Designing a Minibinder for a GNAT Family N-Acetyltransferase

How can a small protein cover exposed nonpolar side chains while also satisfying the charged and polar groups around them? This site on a GNAT family N-acetyltransferase from Actinomycetes mixes all three across its strands, loops and helices. The starting binder has 72 residues and meets the site mainly through its own strands and loops.

Target sequence: MTNGDQNNDGHGSTVVDAPDHNRYEIHVDGQRAGFAAYIDADNQRIFHHTVVDDQYSGRGLAGELVTAALSRTRDAGKRIVPVCSYVAKFVEKHHEFDDVVDPVTPAALEIAGAENK

Starting binder: SKRFKYKDEDGVDYEVYMFREDDGLYYVEIHVDIDDDDDDNFIGYIADKESELLALAKKGIKKLIARRKAKQ

The predicted pose of the binder on its target:
């Protein structure tokens, strides 16, 4: 009796706001499996890294994490700057955020630390 | 933080980031440079020491190559 119900693949996964670390985290069974890290500048939230630990690969956790992160960013009245490659590809395919996505400018790249310092 | 690209024998690019967060831990983030947001096209690792990152990056690249070839 699990065929259709198995599509609830979020078993034990929860996306948690971690503003003290400037990131959204995804937790599985009480363990942090990954995060989407950002830097706030004015009303922009600049997403610069997305990590999901390899031991959790293949479960759709990155998509769950980024969906929640971008939705909560919009709900907080902030704009999305997709410096991270995963988030950039995500917003190209998920158009519900189009009205709050800002272009990746040289200034945003400098803030995100794309160069070694 | 460090960034580099690796190109496999089929000409596919992989973007590798190695960085530290304010939680005191080190991370590897690797993306296959294709127009696809599939979770299978990126991989991450957590490490206690910066010296572990290069080995983890090589491990992750190898895994991503294997995953990509298995889909062909």
């Amino acid at each position: 009796m699990t065929n259709g119900d198995q599509n609830n693949d979020g078993h034990g996964s929860t996306v948690v706001d971690a503003p003290d670390h400037n990131r959204y985290e995804i937790h599985v069974d009480g363990q942090r499996a990954g995060f989407a890290a950002y830097i706030d500048a004015d009303n922009q939230r600049i997403f610069h890294h997305t990590v999901v630990d390899d031991q959790y690969s293949g479960r759709g956790l990155a998509g769950e994490l980024v969906t929640a992160a971008l939705s909560r960013t919009r709900d907080a009245g902030k704009r999305i700057v997709p410096v991270c490659s995963y988030v950039a590809k995500f917003v190209e395919k998920h158009h519900e955020f189009d009205d709050v996505v800002d272009p990746v400018t040289p200034a945003a790249l400098e803030i995100a630390g794309a160069e070694n310092k | 933080s460090k960034r580099f690209k690796y190109k496999d024998e089929d000409g596919v690019d992989y973007e590798v980031y190695m960085f530290r967060e304010d939680d005191g831990l080190y991370y590897v983030e690797i993306h296959v440079d294709i127009d696809d947001d599939d979770d299978d096209n990126f991989i991450g690792y957590i490490a206690d020491k910066e010296s572990e990152l290069l080995a983890l990056a090589k491990k992750g690249i190898k895994k991503l190559i294997a995953r990509r070839k298995a889909k062909q």

All structures and binding changes here are computed by a model rather than measured. Each round mutates the binder's best version so far, called the current lead, and is judged against it.

Round 1. Problem: What does Glu21Val do in the binder's second strand? Solution: Predicted affinity falls sharply. Valine still rests against target Phe35, as glutamate does, but the binder shifts. Its Tyr17 leaves target His49, and its Phe19 leaves target Phe35 and Val51. The starting design remains the current lead.

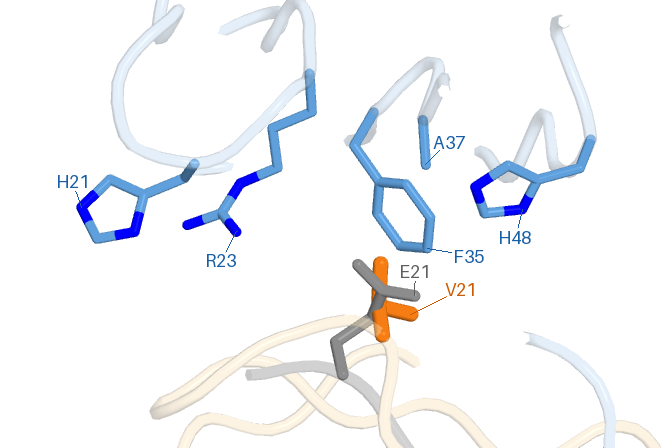
Glu21Val, with the old side chain gray, the new one orange, and target residues including His21, Arg23 and Phe35 blue. The close-ups each come from a single predicted structure, whose polar contacts are dashed; some don't hold up in repeat predictions, and the text doesn't count them.

Round 2. Problem: How does Ile46Leu fare in the fourth strand? Solution: It is predicted to be damaging and is dropped. Isoleucine grazes target Arg32 and Asp53, while leucine grazes only Arg32, and binder Tyr17 gains a hydrogen bond to target Ser85. These small differences do not explain the decline.

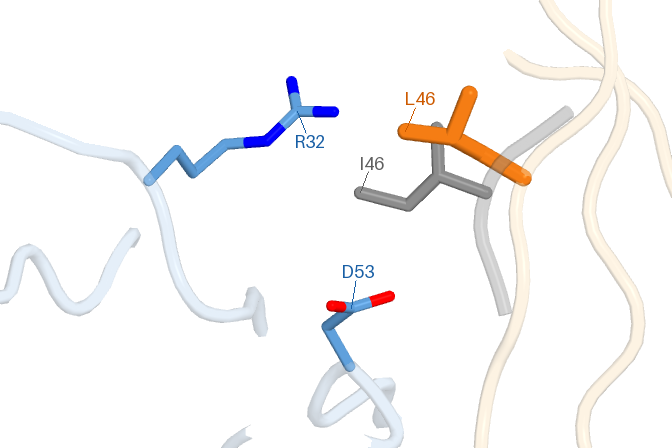
Ile46Leu beside target Arg32 and Asp53.

Round 3. Problem: What follows when Glu21Asp shortens an acidic side chain in the second strand? Solution: Predicted affinity falls, so glutamate stays. Aspartate forms a salt bridge with target Arg23 but gives up the packing on target Phe35. Glutamate's extra methylene may be needed to reach that ring.

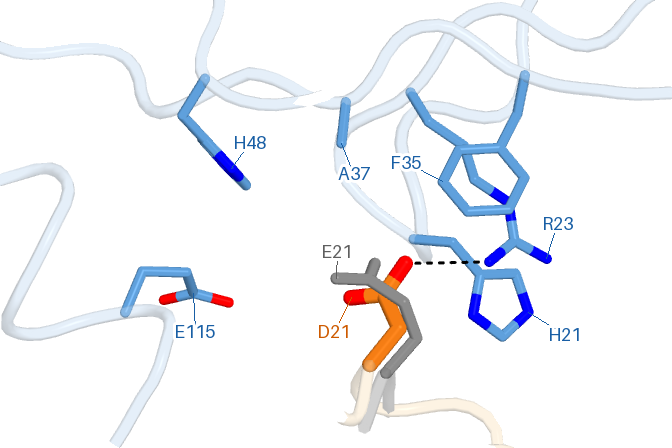
Glu21Asp with target His21, Arg23 and Phe35.

Round 4. Problem: What happens when Tyr27Ala removes a ring from the third strand? Solution: Predicted affinity rises greatly, and this becomes the current lead. Alanine loses tyrosine's hydrogen bond to target Arg32 but still touches target Phe35 and Val51. Binder Leu25 now settles against target Arg32 and Phe35, although binder Asp23 loses its salt bridge to that arginine. The smaller side chain may let the surfaces fit together more comfortably.

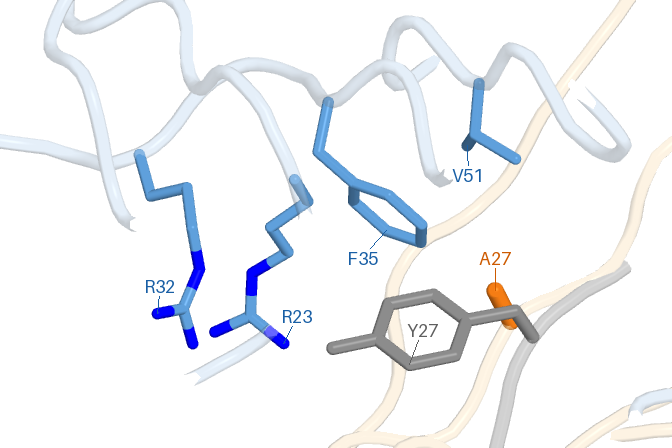
Tyr27Ala with target Arg23, Arg32, Phe35 and Val51.

Round 5. Problem: How does the fourth strand respond to the polar mutation Ile46Gln? Solution: The change is predicted to be damaging, and isoleucine is retained. Glutamine hydrogen-bonds to the side chain and backbone of target Arg32 and keeps the backbone bond to target Asp53. However, isoleucine's packing on target Phe35 disappears, and binder Ala27 leaves target Val51. The new polar bonds apparently cannot repay the lost nonpolar contact.

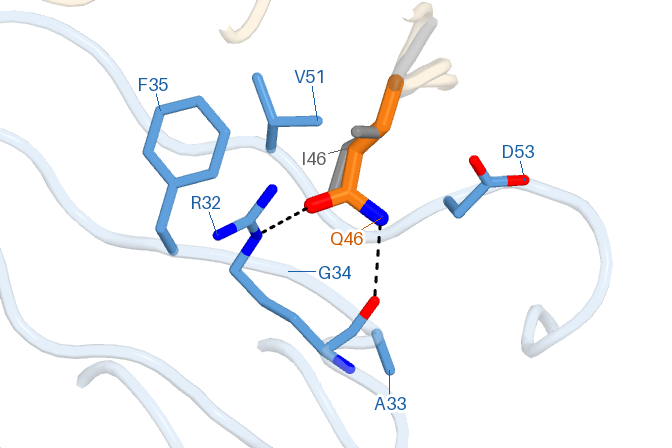
Ile46Gln near target Arg32, Phe35, Val51 and Asp53.

Round 6. Problem: Does it matter if Tyr17Phe removes a hydroxyl from the second strand? Solution: The mutation is predicted to be tolerated, with no clear gain, and is not adopted. Either ring lies against target His49, which suggests that the hydroxyl adds little.

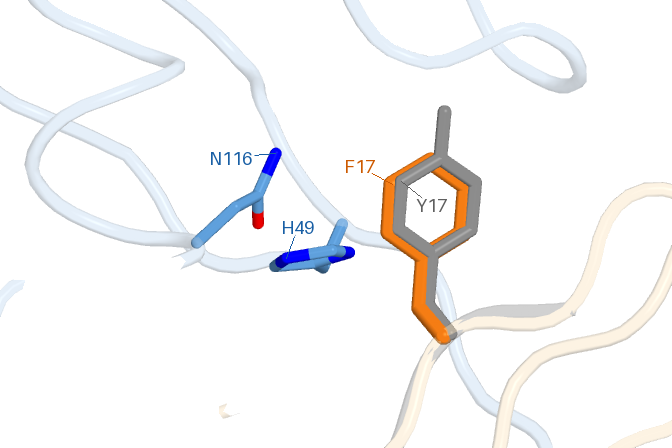
Tyr17Phe with target His49 and Asn116.

Round 7. Problem: What comes of Ser1Ala/Ala27Phe, at the N-terminus and in the third strand? Solution: Predicted affinity falls steeply, and both are discarded. Binder Ala1 loses the hydrogen bonds that serine makes with target Asn116. Binder Phe27 reaches target His49 as well as Phe35 and Val51, while the binder's Tyr17 loses His49 and its Phe19 loses Phe35 and Val51. Crowding by the ring would agree with round 4, but neither mutation is tested alone.

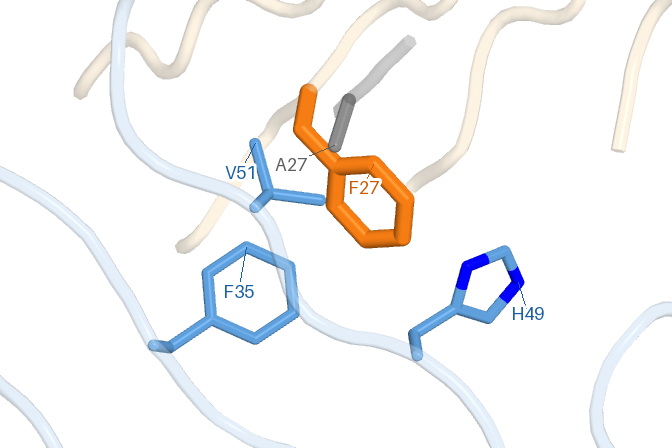
Ala27Phe with target Phe35, His49 and Val51.

Round 8. Problem: What is the effect of Tyr17Phe/His31Asn, in the second and third strands? Solution: Predicted affinity holds about level, and the current lead stands. Binder Phe17 preserves the contact with target His49, and binder Asn31 touches target Ser85 as histidine does. A smaller polar side chain seems sufficient there.

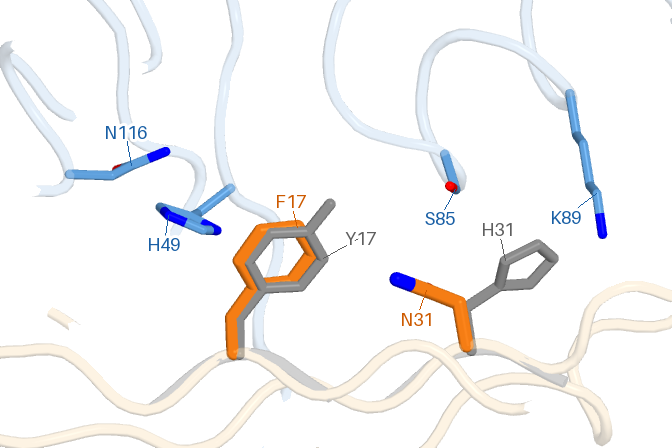
Tyr17Phe/His31Asn with target His49, Ser85, Lys89 and Asn116.

Round 9. Problem: What does a negative charge, introduced by Leu25Glu, do in the third strand? Solution: It is predicted to be damaging, so leucine stays. Glutamate makes a salt bridge with target Arg32 in place of leucine's packing on Arg32 and Phe35. Further salt bridges appear nearby, but binder Ala27 loses target Val51. Covering this patch appears to matter more than pairing its charges.

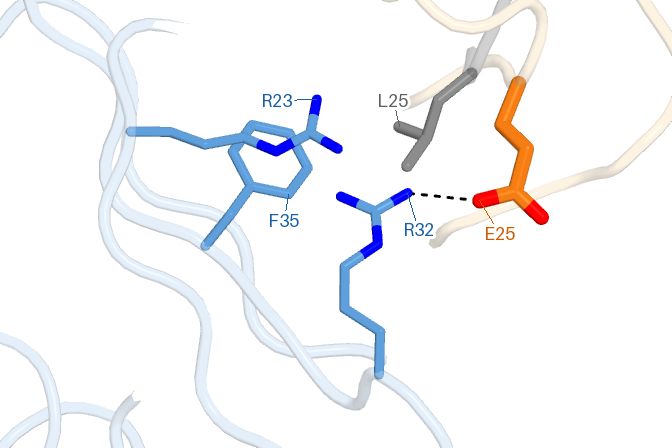
Leu25Glu beside target Arg23, Arg32 and Phe35.

Round 10. Problem: How does His31Asn/Asp38Pro fare, in the third strand and the loop after it? Solution: The pair is predicted to be advantageous and joins Tyr27Ala in the current lead. Binder Asn31 keeps the contact with target Ser85. Whereas binder Asp38 has no stable partner on the target, proline rests on target Tyr86 and Lys89. Binder Phe42 exchanges target Ser85 for Thr50, Val52 and Ala62, though binder Arg67 loses its salt bridge to target Asp54. Since His31Asn appears neutral in round 8, proline is the likelier cause, perhaps because its ring restricts the loop.

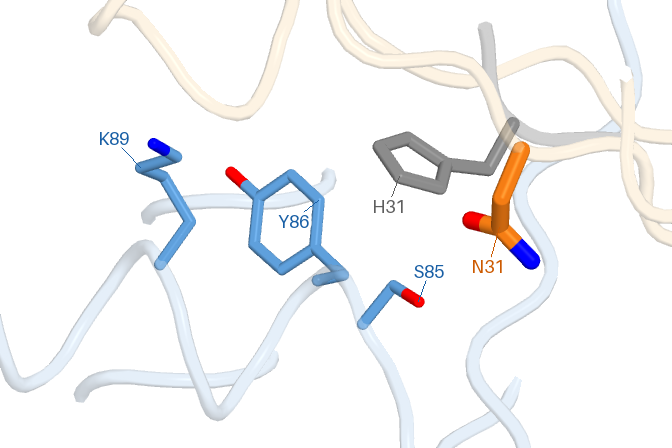
His31Asn with target Ser85, Tyr86 and Lys89.

Round 11. Problem: What does Tyr45Phe change in the fourth strand? Solution: Predicted affinity is essentially unchanged, and tyrosine is kept. Both rings lean on target Asp54, so the hydroxyl seems dispensable. A salt bridge from binder Asp23 to target Arg32 returns without evident benefit.

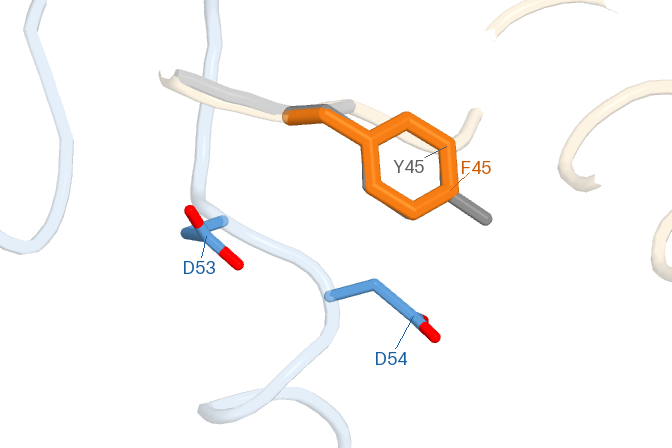
Tyr45Phe beside target Asp53 and Asp54.

Round 12. Problem: What happens when Asp35Gln removes a charge from the loop after the third strand? Solution: Predicted affinity falls, and the mutation is set aside. Both residues only brush target Lys89, so local contacts offer no explanation. Farther away, binder Leu25 lifts off target Arg32 and Phe35, which may outweigh the salt bridges gained near it.

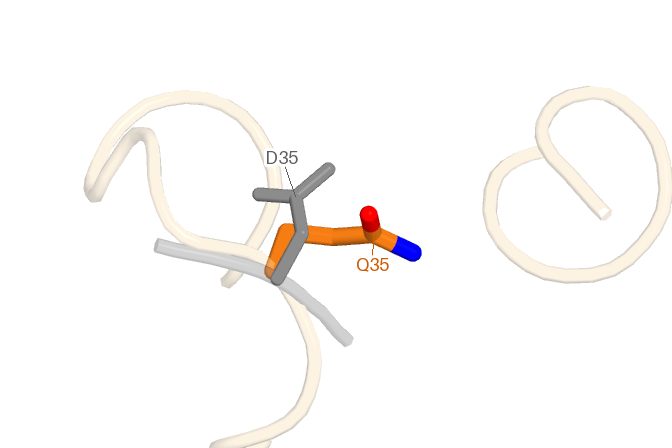
Asp35Gln, with no target residue close enough to be drawn.

Round 13. Problem: What follows a charge reversal, Glu21Arg, in the second strand? Solution: It is predicted to be severely damaging and is rejected. In the current lead, binder Glu21 both pairs with target Arg23 and lies against target Phe35. The arginine variant cannot be placed reliably on the target, so its contacts are unknown. Repulsion from target Arg23 is a plausible cause.

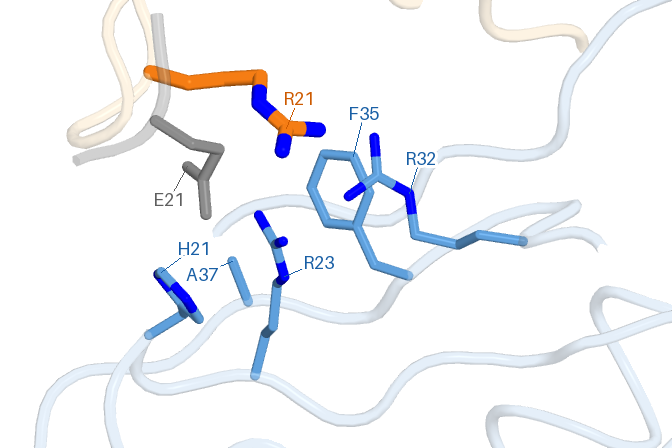
Glu21Arg with target His21, Arg23, Arg32 and Phe35.

Round 14. Problem: How does the fourth strand respond to Phe42His/Tyr45Phe? Solution: The pair is predicted to be tolerated, leaving the current lead in place. Histidine keeps phenylalanine's contacts with target Thr50 and Tyr86, loses Val52 and Ala62, and adds a hydrogen bond to the Thr50 backbone. Binder Phe45 still touches target Asp54. As Tyr45Phe alone is neutral, the new bond may roughly offset the lost packing.

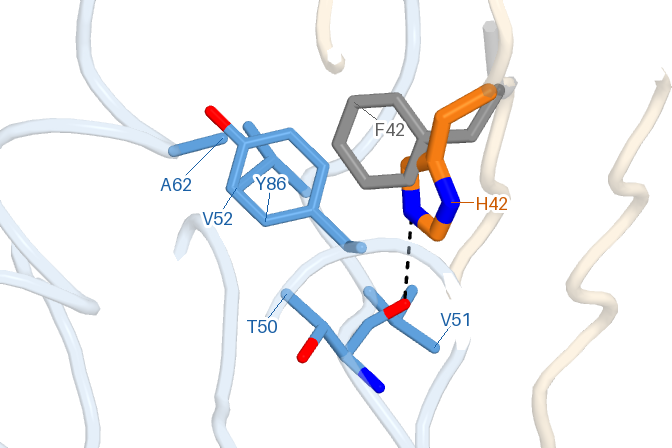
Phe42His with target Thr50, Val52, Ala62 and Tyr86.

Round 15. Problem: What results from Leu25Tyr/Gly44Tyr, which adds rings to the third and fourth strands? Solution: Predicted affinity falls a long way, and neither is kept. Binder Tyr25 touches target Gln31 and Arg32 but loses Phe35. Binder Tyr44 retains glycine's backbone bond to target Asp54, adding a hydrogen bond to target Arg32 and packing on Val51 and Asp53. The binder shifts, pulling its Tyr17 off target His49 and its Phe19 off target Phe35. Added bulk may be responsible, though the two mutations cannot be separated.

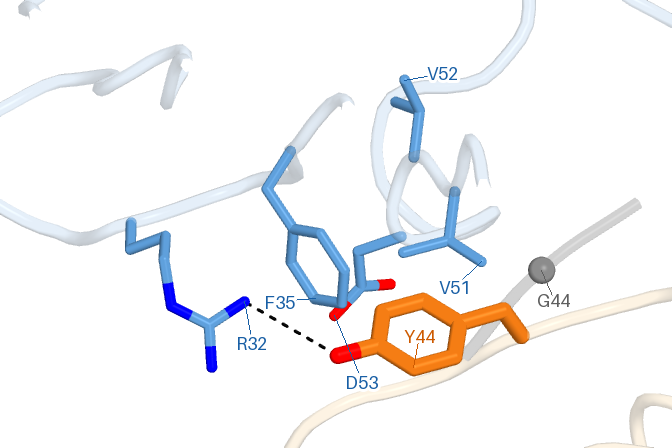
Gly44Tyr with target Arg32, Phe35, Val51 and Asp53.

Round 16. Problem: What does Pro38Trp do in the loop before the fourth strand? Solution: It is predicted to be damaging, so proline stays. Tryptophan keeps the contacts with target Tyr86 and Lys89 and adds Ser85. However, binder Asp39 stops packing on target Tyr86, and binder Phe42 loses target Val52 and Ala62. This supports the inference that proline helps position its neighbors.

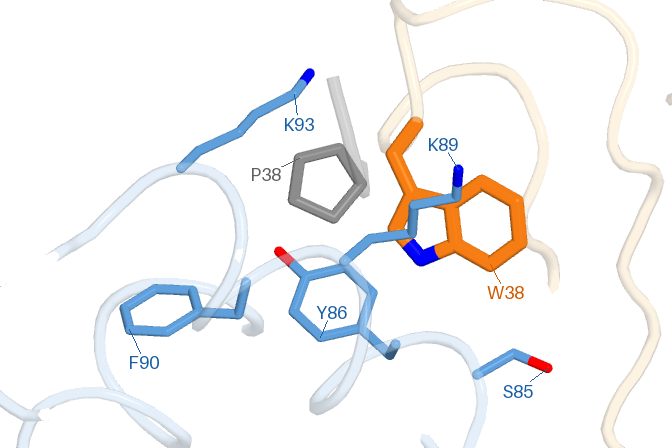
Pro38Trp with target Ser85, Tyr86 and Lys89.

The best design overall carries Tyr27Ala/His31Asn/Asp38Pro. Its predicted affinity is far above that of the start, and its interface is modelled with confidence.

Final binder: SKRFKYKDEDGVDYEVYMFREDDGLYAVEINVDIDDDPDDNFIGYIADKESELLALAKKGIKKLIARRKAKQ

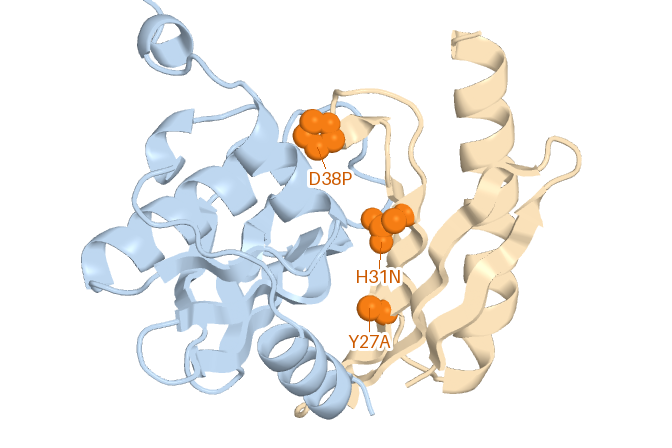
The final complex, with the target pale blue, the binder pale orange, and side chains that differ from the start as orange spheres.

The predictions favor a binder that fits closely over target Phe35, His49 and Val51. On the binder, that means aromatic rings at 17 and 19, a small alanine at 27, leucine at 25 and isoleucine at 46. At binder position 21 they favor glutamate, which can reach both target Arg23 and Phe35, over valine, aspartate or arginine.

Around target Tyr86, the favored binder residues are proline at 38 and a ring at 42, either phenylalanine or histidine. Binder Gly44 and Ile46 supply backbone hydrogen bonds to target Asp54 and Asp53, respectively. The hydroxyls of binder Tyr17 and Tyr45 appear optional, and its position 31 accepts histidine or asparagine.

The predictions disfavor a large ring at binder position 27, tryptophan at 38, glutamine at 35, and tyrosines at 25 and 44 together. They also repeatedly disfavor giving up packing on target Phe35 in exchange for a salt bridge or hydrogen bond.